# Edits to a minibinder against a PilZ domain-containing protein

A cysteine, set in a strand just after two glycines, marks the site where a 79-residue helical minibinder meets its target, a PilZ domain-containing protein from Gammaproteobacteria. All structures and binding effects described here are computed estimates that only experiments could confirm.

Target sequence: MRQHSRFSFRHISSIQVTNRLNGEPMGYVADLSLGGLRLVAKQPLAVGGCYEMVLHVPGHGERVRQIEAVVICQWSRKDSRRDSFEMGFALDRPSAEFTAMVAEQLPRRRKVY

Starting binder sequence: SREREIEMLKTMRDALEEQVKGKKVDVKKVMKKVEKLAKGNEEAEYLAKRGKRVLSQNKKEQKKAMIDNLNNKIKKAEQ

Computed backbone of the complex, before any changes:
Amino acid sequence: MRQHSRFSFRHISSIQVTNRLNGEPMGYVADLSLGGLRLVAKQPLAVGGCYEMVLHVPGHGERVRQIEAVVICQWSRKDSRRDSFEMGFALDRPSAEFTAMVAEQLPRRRKVY
Amino acid sequence: SREREIEMLKTMRDALEEQVKGKKVDVKKVMKKVEKLAKGNEEAEYLAKRGKRVLSQNKKEQKKAMIDNLNNKIKKAEQ
């Protein structure tokens, strides 16, 4: 989990996240890596909690891909000025579709933290 | 198998609720039942592993998060 590099992607903030089990909004992606993601939301989630997410990833044109991931909240920080929470998540189980999506979003030949 | 899935989910959810209330729970006994109910189903076995970790920790907020997750799964399974 801590072995994976984190990457910044252009347009990453357009990836919205919903709870797979009840469809409720969970926030938007601030960062992606092969092993997890960073989320910004209006409500905190529990550190150490396991969540089943659907990432709504813009595709070519107006297509939106839905990618499922099971994740554990690693940390949470409140941004009092923006009245929001930033949270880091690690994948709890491997996901080939998540990995492929992250690989597709990478700029060639460089990694960005 | 649907009845077995529901029994497994409720067993874990009930044990976690007792722990959140501050009651002592025999985690070994709970997990023996859960693992028996989950045997042979990959998704159920994965969830049982997750449940064992959460039941074995002294982290109330993690238990509450899993209770919410389990309640959603029970609701879906009972539809």

In the starting model, binder helix 3 faces target Cys50, Val70, Asp92 and Arg93, while helix 4 runs past target Gly48, Glu52, Leu21 and Arg20. Each trial is built on and compared with the template, meaning the best design so far.

## Trial 1: Q62D

Q62D, in helix 4, is expected to hurt binding greatly. Binder Gln62 rests against target Gly48, whereas the aspartate variant has no reliably predicted position on the target. Glycine offers mostly backbone, so a carboxylate here may lose water without gaining a charged partner. The template is unchanged.

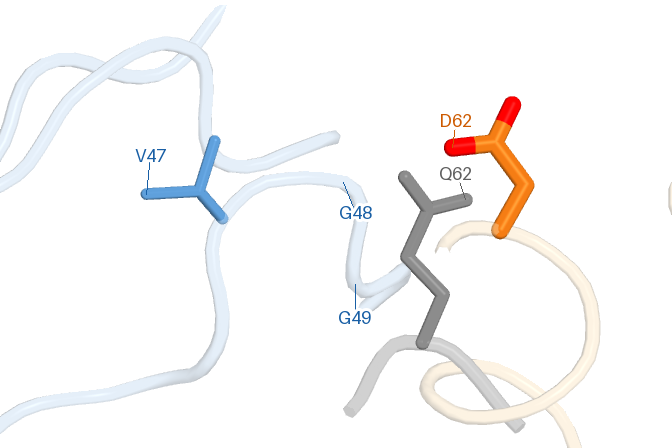
Q62D is shown near target Val47, Gly48 and Gly49, with the old side chain gray, the new one orange and target residues blue. Dashes in these pictures mark polar contacts in a single prediction; only those that persist from model to model count as bonds in the text.

## Trial 2: E61F

E61F is expected to hurt severely and is dropped. Binder Glu61, in helix 4, only grazes target Ala46, and with phenylalanine the modelled complex becomes uncertain. So slight an original contact does not explain the size of the loss.

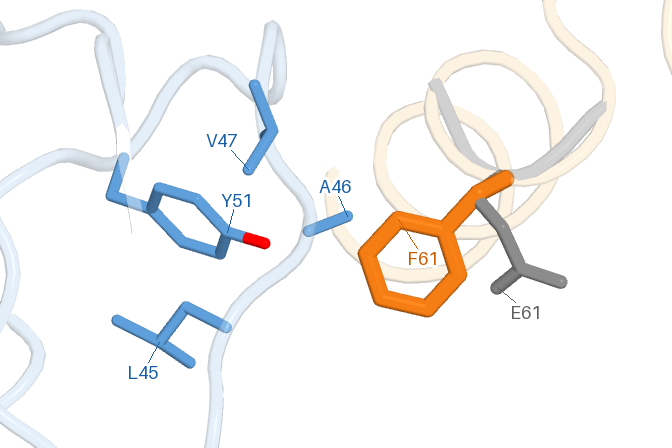
E61F is overlaid on the template's pose, near target Leu45, Ala46, Val47 and Tyr51.

## Trial 3: Q62Y

Tyrosine, introduced by Q62Y, is expected to hurt, so the template keeps Gln62. No dependable arrangement replaces the glutamine's contact with target Gly48. An aromatic ring may be too bulky where helix 4 approaches the target backbone.

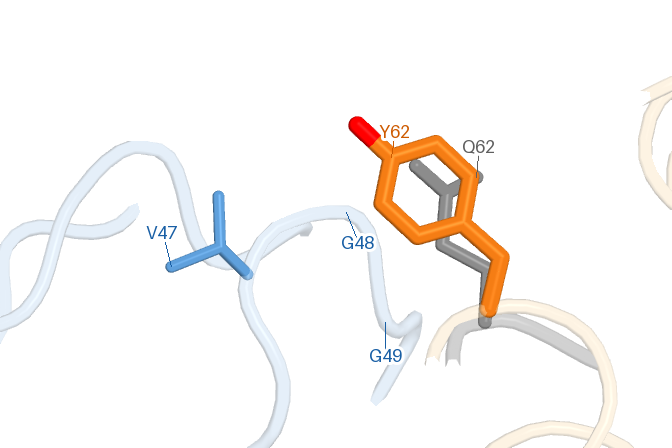
Q62Y appears beside target Val47, Gly48 and Gly49.

## Trial 4: Y46R/N58A

Together, Y46R/N58A are expected to hurt markedly, and neither is kept. Binder Tyr46, in helix 3, lies against target Val70, Asp92 and Arg93 and hydrogen bonds to Asp92, while binder loop residue Asn58 has no lasting target contact. The variant cannot be placed with confidence. Losing the tyrosine is the likelier cause, although this trial does not separate the edits.

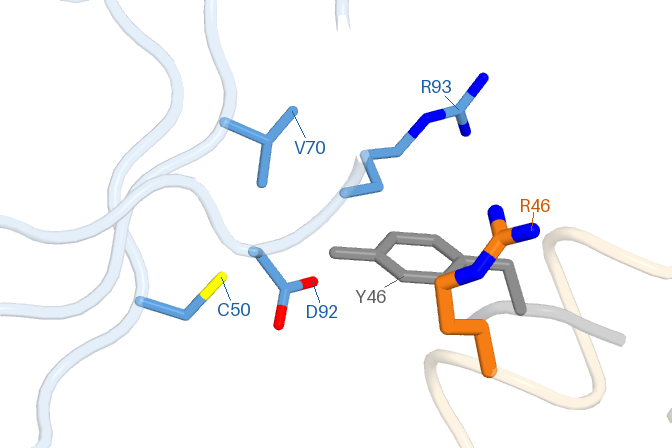
Y46R is shown with target Cys50, Val70, Asp92 and Arg93.

## Trial 5: Y46H

Y46H is expected to hurt, leaving the template as it is. The tyrosine's contacts with target Val70, Asp92 and Arg93 give way to an uncertain binding mode. Histidine is aromatic but shorter and more polar, and probably cannot supply both the packing and the hydrogen bond.

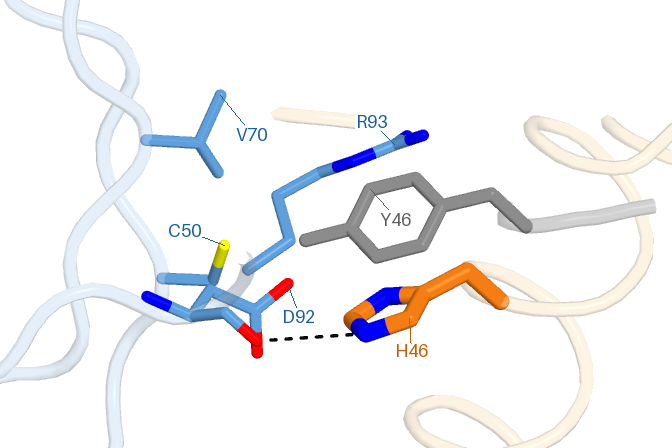
Y46H is drawn among target Cys50, Val70, Asp92 and Arg93.

## Trial 6: E43Q

The helix 3 edit E43Q is expected to hurt greatly and is set aside. Binder Glu43 forms a salt bridge with target Arg93, and the glutamine variant has no trustworthy modelled interface. Because glutamine keeps nearly the same shape, the negative charge is probably what matters.

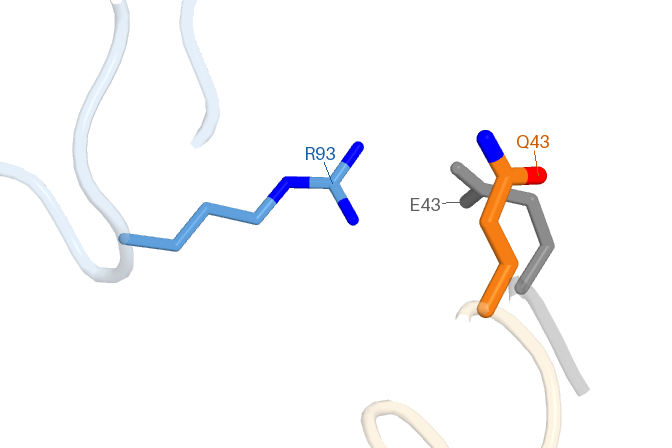
E43Q appears next to target Arg93.

## Trial 7: R50W

R50W is expected to hurt substantially, so the template retains Arg50. This helix 3 arginine lies against target Cys50, but with tryptophan the binder's placement is unclear. A rigid double ring may not fit a space that a flexible, charged chain can occupy.

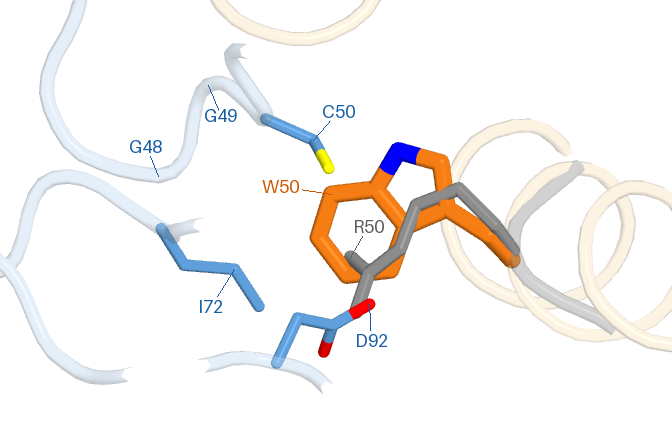
R50W is superimposed on the template's pose, near target Gly48, Gly49, Cys50, Ile72 and Asp92.

## Trial 8: R50Y/A65N

The pair R50Y/A65N is expected to hurt severely and is discarded. In the template, binder Arg50 meets target Cys50, and binder Ala65, in helix 4, just brushes target Tyr51. The variant yields no reliable complex, and the loss cannot be assigned to either edit alone.

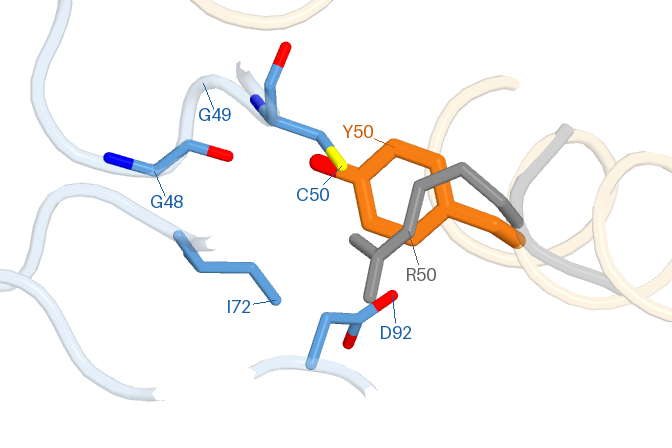
R50Y is overlaid on the template's pose, beside target Gly48, Gly49, Cys50, Ile72 and Asp92.

## Trial 9: R50P

Proline, introduced by R50P, is expected to hurt greatly and is not adopted. The arginine that meets target Cys50 is gone, and no convincing interface emerges. Proline also lacks the backbone amide hydrogen used in helical hydrogen bonding, so it may distort helix 3.

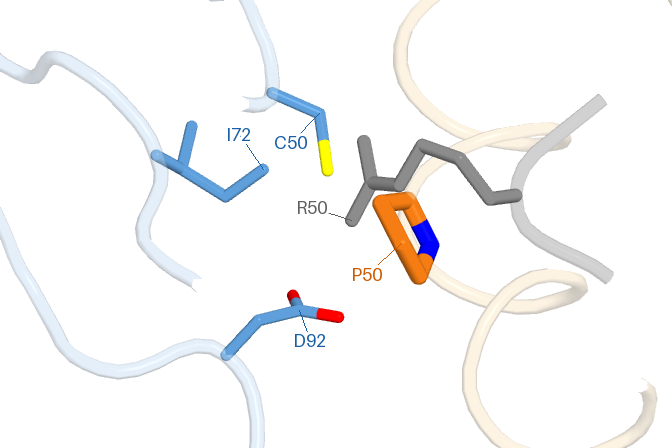
R50P is shown with target Cys50, Ile72 and Asp92.

## Trial 10: Q62A/A65Q

Together, Q62A/A65Q are expected to help greatly, and both enter the template. Binder Ala62 keeps the contact with target Gly48 using a much smaller side chain. Where Ala65 hardly reaches target Tyr51, binder Gln65 rests against it and hydrogen bonds to the backbone of target Cys50. Less bulk at one position and more reach at the next turn may seat helix 4 better, but neither edit can be credited separately.

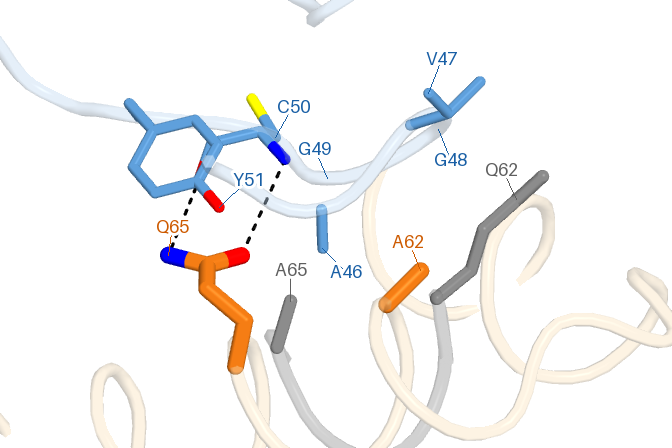
Q62A/A65Q are shown along the target stretch from Ala46 to Tyr51.

## Trial 11: Y46R/Q57H

Y46R/Q57H is expected to hurt markedly, and the template stands. Before the edits, binder Tyr46 contacts target Asp92 and Arg93, with a hydrogen bond to the former, and binder loop residue Gln57 skims target Gly48. Afterwards the binding geometry is uncertain. The resemblance to trial 4 points toward Y46R, without excluding an effect of Q57H.

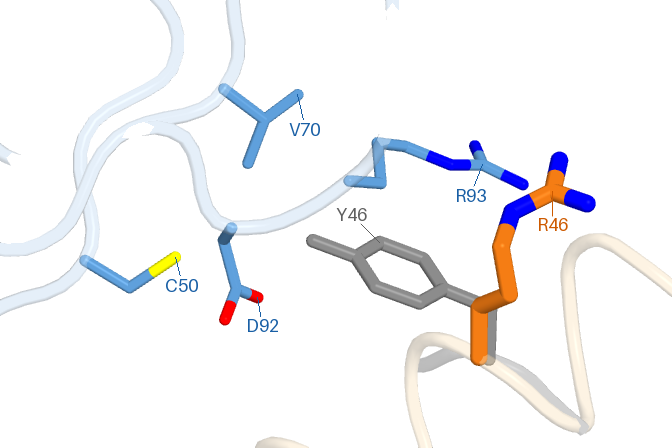
Y46R is superimposed on the template's pose, near target Cys50, Val70, Asp92 and Arg93.

## Trial 12: A62V

A62V is expected to help substantially and is carried forward. Like alanine, binder Val62 sits against target Gly48, and neighbouring binder Glu61 now settles against target Ala46. A compact nonpolar side chain plausibly covers this glycine surface more fully than alanine, without the charge of aspartate or the bulk of tyrosine.

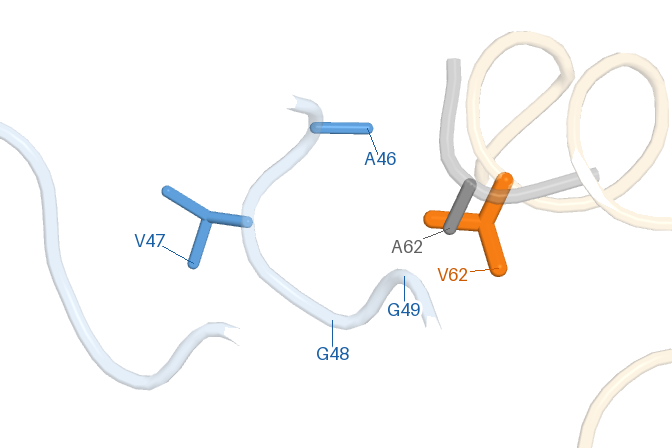
A62V appears beside target Ala46, Val47, Gly48 and Gly49.

## Trial 13: M66E

The helix 4 edit M66E is expected to help, and it joins the template. Binder Met66 has no persistent target contact, and Glu66 only grazes target Cys50. Elsewhere, binder Val62 gains contact with target Gly49, while binder Gln65 loses its hydrogen bond to the target Cys50 backbone. The helix may shift a little, but these contacts do not clearly explain the gain.

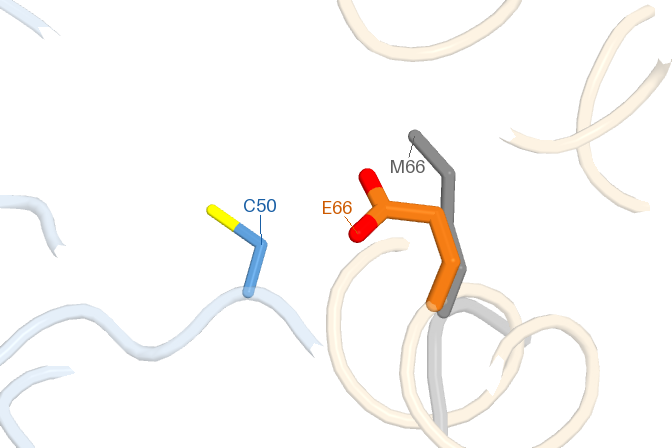
M66E is drawn with target Cys50.

## Trial 14: N72L

N72L is expected to make little difference, so the template keeps Asn72. This helix 4 asparagine touches target Leu21, and leucine touches target Asn22 as well. Meanwhile, binder Lys59 loses a hydrogen bond to the backbone of target Val47. The changes may offset each other, or both may be minor.

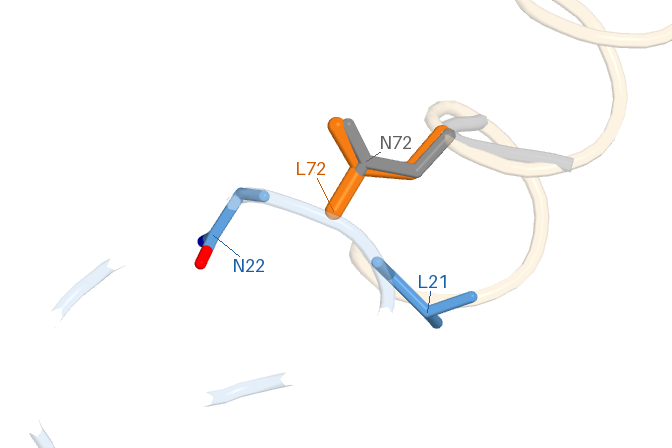
N72L is shown beside target Leu21 and Asn22.

## Trial 15: Y46R

On its own, Y46R is expected to hurt and is not kept. Binder Arg46 still touches target Arg93, but lacks the tyrosine's contacts with target Val70 and Asp92, including the hydrogen bond. It also brings two positive charges together, and the salt bridge from binder Glu43 to target Arg93 disappears. Repulsion and lost packing probably both contribute.

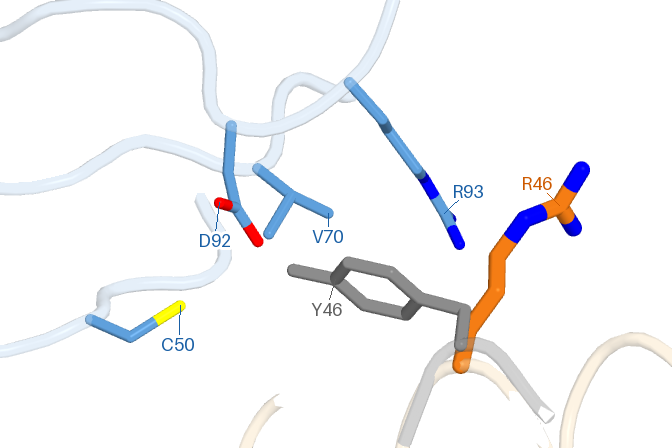
Y46R appears among target Cys50, Val70, Asp92 and Arg93.

## Trial 16: Q65Y

Q65Y is expected to hurt severely, so Gln65 stays in the template. Tyrosine preserves the contact with target Tyr51 and adds a hydrogen bond to target Asn19, while binder Arg53 gains contact with target Ile72. However, binder Tyr46 leaves target Val70, binder Lys73 leaves target Leu21, and binder Asn69 loses its hydrogen bond to the target Cys50 backbone. The larger ring seems to gain a local bond at the cost of the fit across both helices.

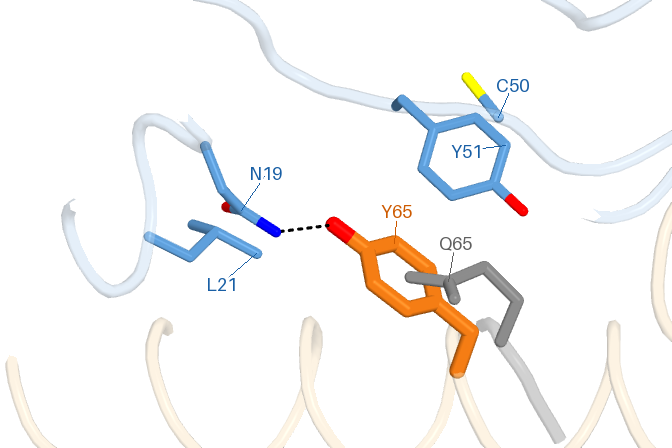
Q65Y is shown with target Asn19, Leu21, Cys50 and Tyr51.

## Trial 17: K59S

The loop edit K59S is expected to leave binding about the same, and the template is unchanged. Binder Lys59 hydrogen bonds to the backbone of target Val47, whereas Ser59 makes no consistent contact. That bond appears to contribute little, perhaps because water readily replaces it.

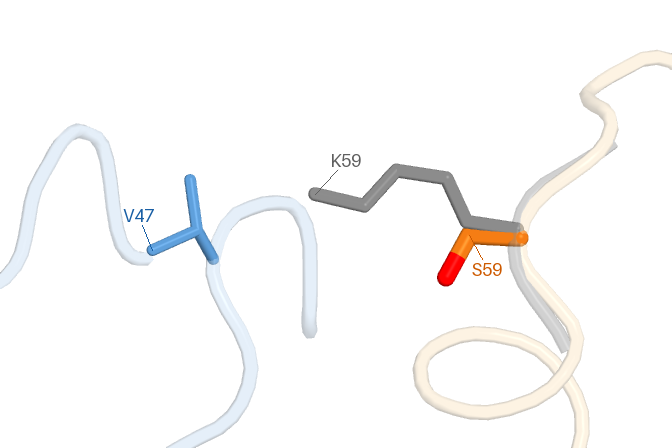
K59S appears near target Val47.

## The overall best design: Q62V/A65Q/M66E

The best design carries Q62V/A65Q/M66E, all in helix 4, and is predicted to bind far better than the starting design.

Final binder sequence: SREREIEMLKTMRDALEEQVKGKKVDVKKVMKKVEKLAKGNEEAEYLAKRGKRVLSQNKKEVKKQEIDNLNNKIKKAEQ

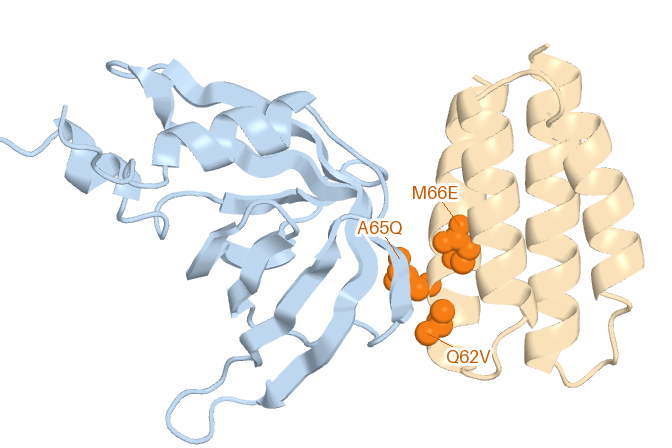
The whole final complex is shown with the target pale blue, the binder pale orange and the side chains changed by Q62V/A65Q/M66E as orange spheres.

## What this target wants from a binder

On binder helix 3, the predictions favor a negative charge at position 43 opposite target Arg93, and a tyrosine at 46 that covers target Val70, Asp92 and Arg93 while hydrogen bonding to Asp92. At 50 they favor arginine, which in the final model meets target Cys50 and forms a salt bridge with target Glu52.

On helix 4, they favor a compact nonpolar valine at 62 over target Gly48 and Gly49, and glutamine rather than tyrosine at 65 against target Tyr51. Glutamate is preferred to methionine at 66, for unclear reasons. Binder Arg53, Asn69 and Lys73 add modelled polar contacts with target Asp92, the Cys50 backbone and Glu52, respectively, though no edit tests them. Binder positions 59 and 72 tolerate the substitutions tried.

The predictions argue against removing the charge at binder position 43, arginine or histidine at 46, tryptophan or proline at 50, aspartate at 62, and the aromatic rings tried at 61, 62 and 65.